Designing a minibinder for a Naegleria PhnB-like protein

The target is a PhnB-like domain-containing protein from Naegleria, and the sequence used may be just one domain of it. The binding site spans several strands, neighbouring loops and short helical stretches, mixing nonpolar and charged side chains.

Target sequence: MSQLALHPYLFFPGNCHEAMNYYQSILGGKLQILKADEEAEKRCPSMKGKVMHSCLQLDSGNVLQGSDDPNNSQVTHSGFSLSITAKSVEEGEKLFQALSNDGKVTMAFGKTSFSAGFGTCKDKYGVGWMVYVCTGNQSVSTTQ

Starting binder, 63 residues: SESLEYFVSYFRRYRRKYPGAGHPPFETAAYMFGRWLLRIAEEEGLDPDEARRAFEELLREFQ

Co-folded model of the target and the binder:
């Protein structure tokens, strides 16, 4: 049995604290944050509001990590999307609306040939998402 | 330097607050803190070798 764990790590251009709290409000889970306090910010003002490391551990055991980019580089979230499996169309719709809020819908959430609910978006931080409802049993259940 | 030692104290407090070896691995947090420590040293005009030594000492604490 494999012992490998795969955890996405996102970099942000200075808004990691806001982004990770936002994801916690949508996805739930336990959020751990390593950031400087007010006194450290006085000593090093460039640290103001910066997150050096964070981890959102979902109830499923899946982990989303992130920090602000220590190199002050331009940050883009391209070439990947994060996929969330929802247990119901209602849950999927709520997740999709929250993730796409103030962002960009790239495929409207709705029924497809492969899922009772599927949609894609870029969130307000530029991170891509797919919200997927398990189709193997739900679409059969709704039509029998 | 006092600045570097001061910032190292935040990582020790973070470890005490989140002491488990759970998710994510502690080593990832240590790595990212080290990258930030190097950035802080650069912005404060400190010797980068001093920051590297502080980072390496920190990693040994969590062997």

All structures and binding effects here are computed estimates that no experiment has tested.

The binder's first helix lies along target residues Ile33 to Met47. Its connecting loop reaches target Cys55, Val63 and Gln65, and its second helix runs from target Tyr9 past Pro70 to Ser46. Each trial makes one edit to the template, meaning the best design so far.

Trial 1 is p.Tyr14Asn, in the first helix, where the tyrosine rests on target Ile33 and Leu34. The variant is predicted to keep the template's affinity and is not adopted. Asparagine makes no lasting contact, but binder Glu2 gains a salt bridge to target Arg43, which may offset the loss.

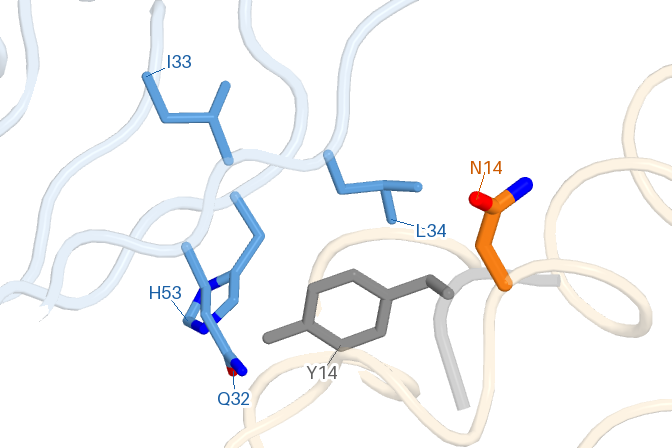
The p.Tyr14Asn edit near target Gln32, Ile33, Leu34 and His53, with the old side chain gray, the new one orange and target residues blue. Here and below, any dashes link polar atoms that lie close in one sampled model; the text counts only contacts that most of the models share.

Trial 2, p.Trp36Arg, replaces a second-helix tryptophan that lies against target Met47, Lys50, Met52, Asp68 and Pro70 and hydrogen-bonds to the Asp68 backbone. The prediction is much weaker binding, so the template stands. The variant cannot be placed reliably. A flexible, charged arginine probably cannot replace a broad ring among methionines.

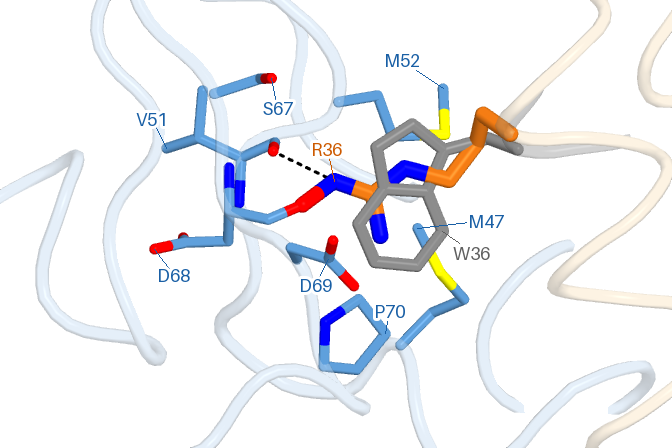
The p.Trp36Arg edit with target Met47, Met52, Asp68 and Pro70.

Trial 3, p.Tyr18Phe, removes the hydroxyl from a loop residue touching target Gln32. With this edit, engagement will likely be preserved, and the template stays. Phenylalanine keeps the contact and binder Thr28 picks up target His53. The hydroxyl appears dispensable.

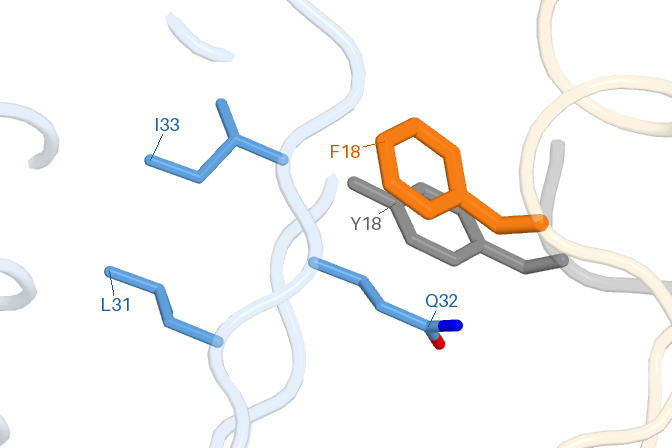
The p.Tyr18Phe edit beside target Gln32.

Trial 4, p.Pro25Val, changes a loop proline that only grazes target His7. Affinity is expected to hold about level, leaving the template in place. Valine reaches target Cys55, while binder Pro24 loses Cys55, Val63 and Gln65. The loop seems to trade one set of contacts for another.

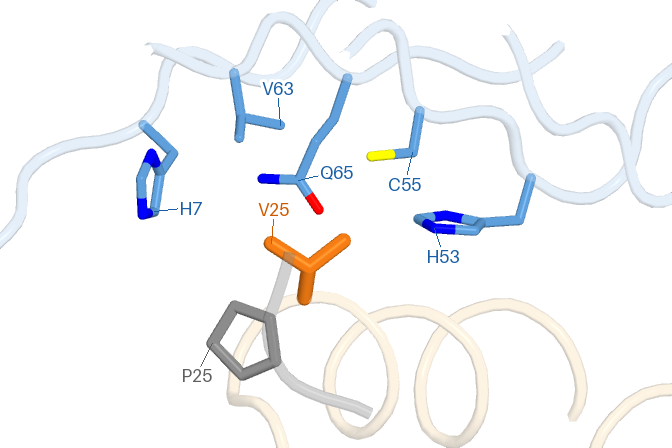
The p.Pro25Val edit with target His7, Cys55, Val63 and Gln65.

Trial 5, p.Met32Trp, enlarges a second-helix residue nestled against target Tyr9, Phe11 and Pro70. The predicted effect is reduced binding, and the edit is dropped. No dependable pose emerges. Methionine can bend to fit between rings, whereas tryptophan may be too bulky and rigid.

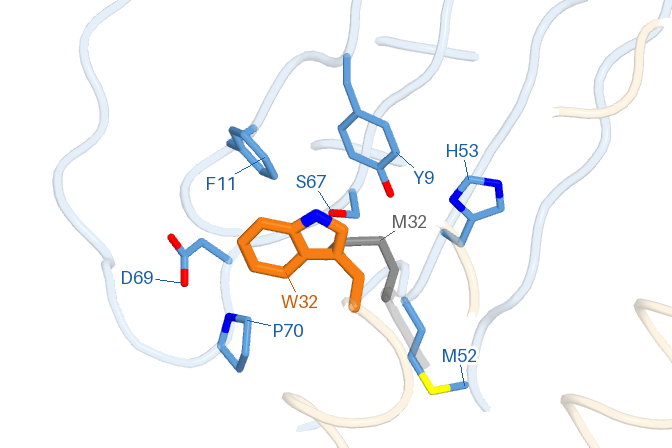
The p.Met32Trp edit with target Tyr9, Phe11 and Pro70.

Trial 6 is p.Phe11Ser, in the first helix, where the ring covers target Leu34. If the binder takes on this edit, engagement will likely be impaired, so the template is kept. The variant's placement is uncertain, but a small polar serine would presumably leave the leucine poorly covered.

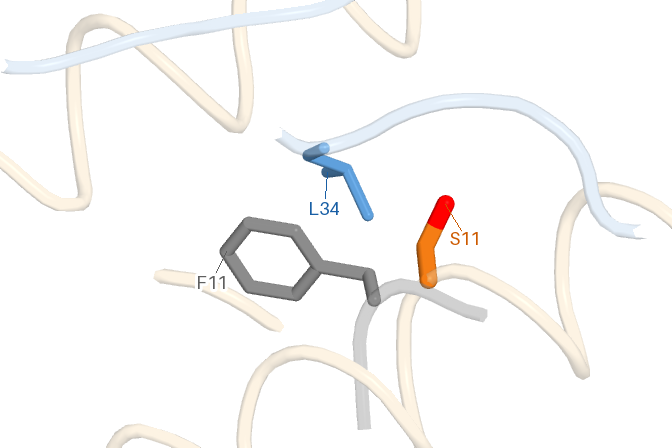
The p.Phe11Ser edit beside target Leu34.

Trial 7, p.Tyr18Ala, returns to the loop tyrosine on target Gln32. The variant is predicted to gain affinity and becomes the template. Alanine hardly reaches Gln32, but binder Tyr14 now meets target Gln32 and His53, and binder Lys17 makes a backbone hydrogen bond to Gln32. Since phenylalanine made little difference, removing the ring may be what lets these neighbours settle in.

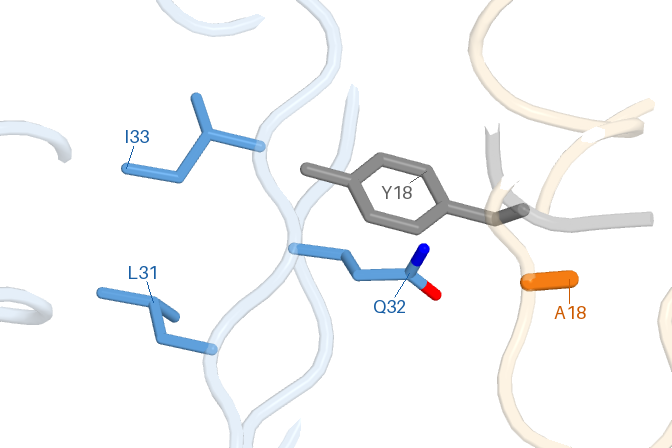
The p.Tyr18Ala edit beside target Leu31, Gln32 and Ile33.

Trial 8, p.Glu44Leu, alters a second-helix glutamate that in the new template touches target Cys44. The prediction is enhanced binding, and the edit is carried forward. Leucine only brushes target Arg43, binder Glu43 gains packing on target Ser46, and binder Trp36 loses touch with target Asp69. These shifts explain little, though an uncharged, helix-favouring residue may suit this spot.

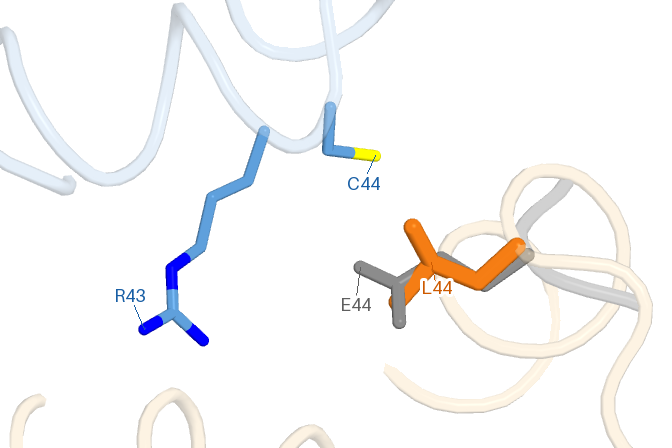
The p.Glu44Leu edit with target Arg43 and Cys44.

Trial 9, p.Phe7Tyr, adds a hydroxyl to a first-helix ring lying on target Ala40, Arg43, Cys44 and Met47. Engagement will likely be much the same, and the template is unchanged. Tyrosine keeps Ala40 and Met47 and hydrogen-bonds to the Ala40 backbone, perhaps compensating for the other lost contacts.

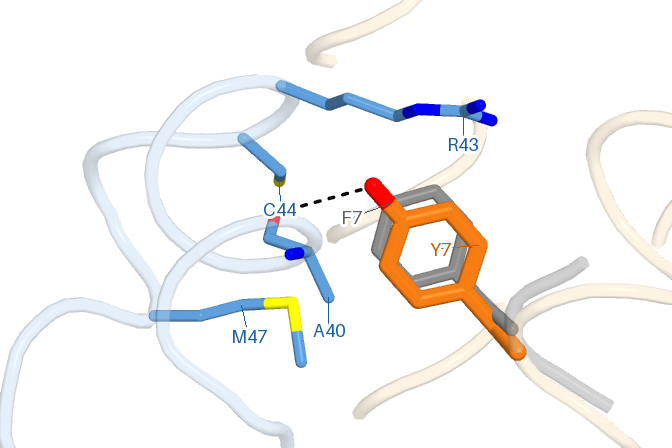
The p.Phe7Tyr edit with target Ala40, Arg43, Cys44 and Met47.

Trial 10, p.Glu43Tyr, replaces a second-helix glutamate that touches target Cys44 and Ser46 and hydrogen-bonds to the serine's side chain and backbone. The variant is predicted to lose much affinity and is set aside. Its position on the target is unresolved. A carboxylate can accept both hydrogen bonds, an arrangement that bulky tyrosine probably cannot reproduce.

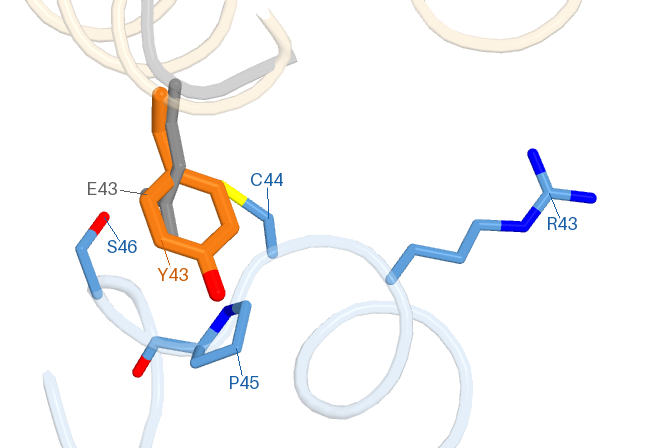
The p.Glu43Tyr variant laid onto the template's pose, with target Cys44, Pro45 and Ser46.

Trial 11, p.Gly22Ile, adds a side chain to a loop position with no persistent target contact. The prediction is weaker binding, so glycine stays. Isoleucine does reach target Gln32 and Cys55, but its branched side chain may restrict a turn that needs glycine's backbone freedom.

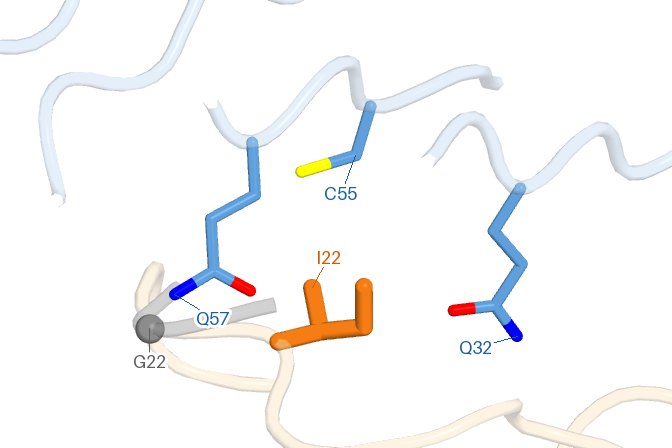
The p.Gly22Ile edit, with the old binder laid onto the new pose, near target Gln32, Cys55 and Gln57.

Trial 12, p.Phe33Tyr, modifies a second-helix ring set against target Leu34 and Met52. With this edit, engagement will likely suffer, and the template is retained. Tyrosine keeps both contacts, but the first helix rearranges its own. Binder Tyr10 trades target Ala36 and Asp37 for Leu34 and Lys35, binder Phe7 loses target Cys44, and binder Ser3 gains a hydrogen bond to target Arg43. A hydroxyl may be costly in these nonpolar surroundings.

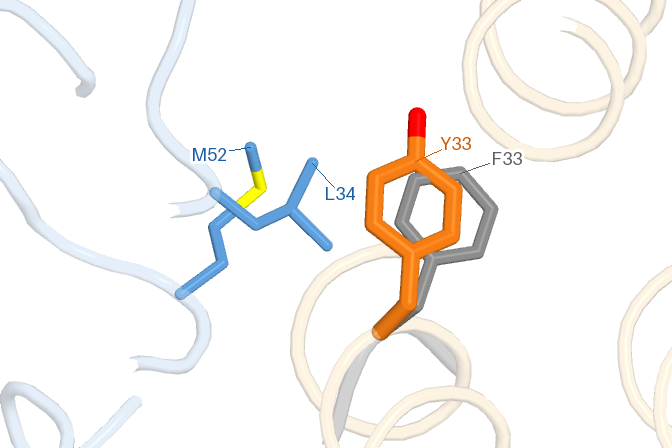
The p.Phe33Tyr edit with target Leu34 and Met52.

Trial 13, p.Ile40Thr, changes a second-helix residue in contact with target Cys44 and Met47. The variant is expected to lose a great deal of affinity and is discarded. Threonine keeps only Cys44, binder Phe7 loses that cysteine, and binder Tyr10 shifts from target Ala40 to Lys35. The smaller, polar residue probably loosens a hydrophobic cluster shared by both helices.

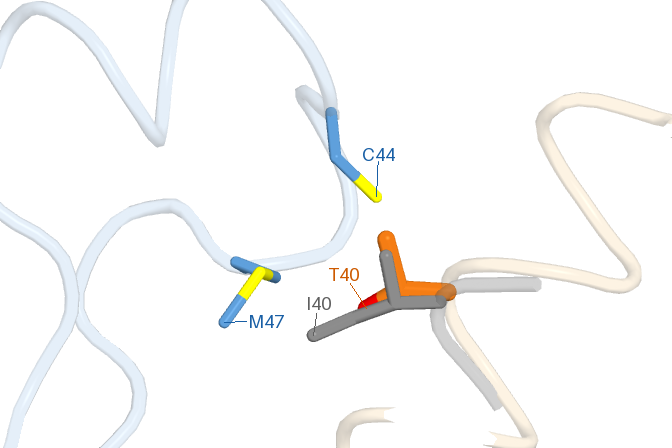
The p.Ile40Thr edit with target Cys44 and Met47.

Trial 14, p.Tyr6Leu, replaces a first-helix tyrosine lying across target Ala40 and Arg43. The prediction is sharply reduced binding, so the template remains. No trustworthy complex is obtained. Leucine may lack the reach and flat face needed along this target helix.

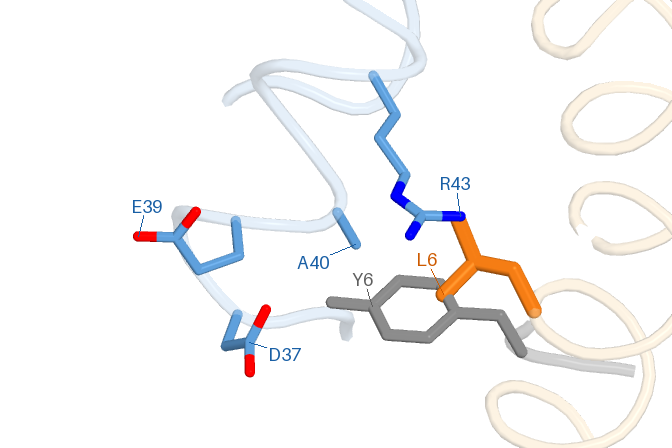
The p.Tyr6Leu variant laid onto the template's pose, with target Asp37, Glu39, Ala40 and Arg43.

Trial 15, p.Tyr10Leu, changes a first-helix tyrosine that touches target Ala36, Asp37 and Ala40 and hydrogen-bonds to Asp37. Engagement will likely be enhanced, and this variant becomes the template. Leucine makes only light contact with those residues and target Leu34, Lys35 and Met52. Binder Tyr6 now reaches target Asp37 and binder Ser3 hydrogen-bonds to target Arg43, although binder Arg39 and Glu43 lose some contact with target Pro70 and Ser46, respectively. The smaller side chain may let the first helix seat better.

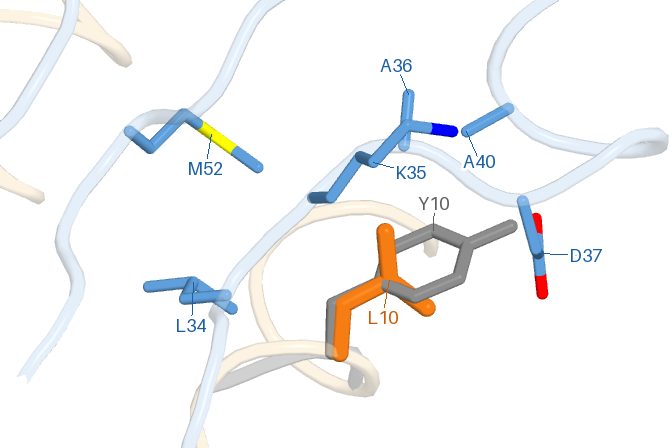
The p.Tyr10Leu edit with target Leu34, Ala36, Asp37, Ala40 and Met52.

Trial 16, p.Ser3Asp, replaces the first-helix serine that touches and hydrogen-bonds to target Arg43. The variant is predicted to match the template's affinity and is not adopted. Aspartate forms a salt bridge with the same arginine, which may be worth little more than the hydrogen bond if water competes for both charges.

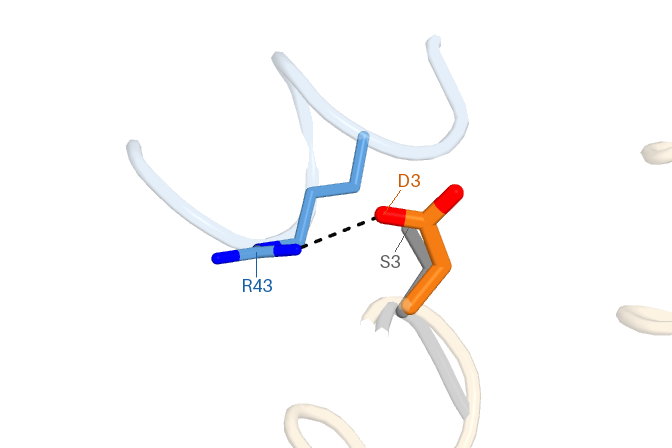
The p.Ser3Asp edit beside target Arg43.

The best design overall carries p.Tyr10Leu, p.Tyr18Ala and p.Glu44Leu. It is predicted to bind far better than the starting design, and its interface is modelled with confidence.

Final sequence: SESLEYFVSLFRRYRRKAPGAGHPPFETAAYMFGRWLLRIAEELGLDPDEARRAFEELLREFQ

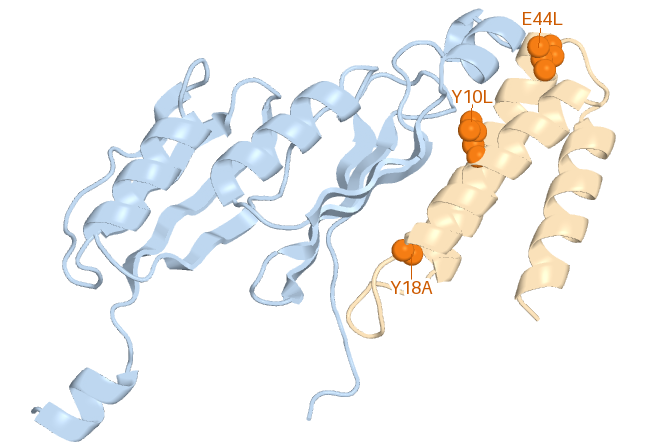
The final complex, with the target pale blue, the binder pale orange and side chains that differ from the start as orange spheres.

For this target, the predictions favour a closely fitted, largely nonpolar centre. Binder Trp36 and Ile40 cover target Met47, binder Phe11 and Phe33 cover target Leu34, and flexible binder Met32 fits against target Tyr9, Phe11 and Pro70. Binder Tyr6 and Phe7 lay rings along the helix around target Ala40, with tyrosine also tolerated at position 7. Among polar contacts, the predictions favour binder Glu43 facing target Ser46, and accept serine or aspartate at binder position 3 facing target Arg43.

They also favour leucine at binder positions 10 and 44, alanine at 18 and glycine at 22. The things to avoid are added polarity at binder positions 11, 33, 36 and 40, large rings at 32 and 43, and loss of the ring at 6. At positions 10 and 18, a smaller side chain appears to help by leaving room for its neighbours to meet the target.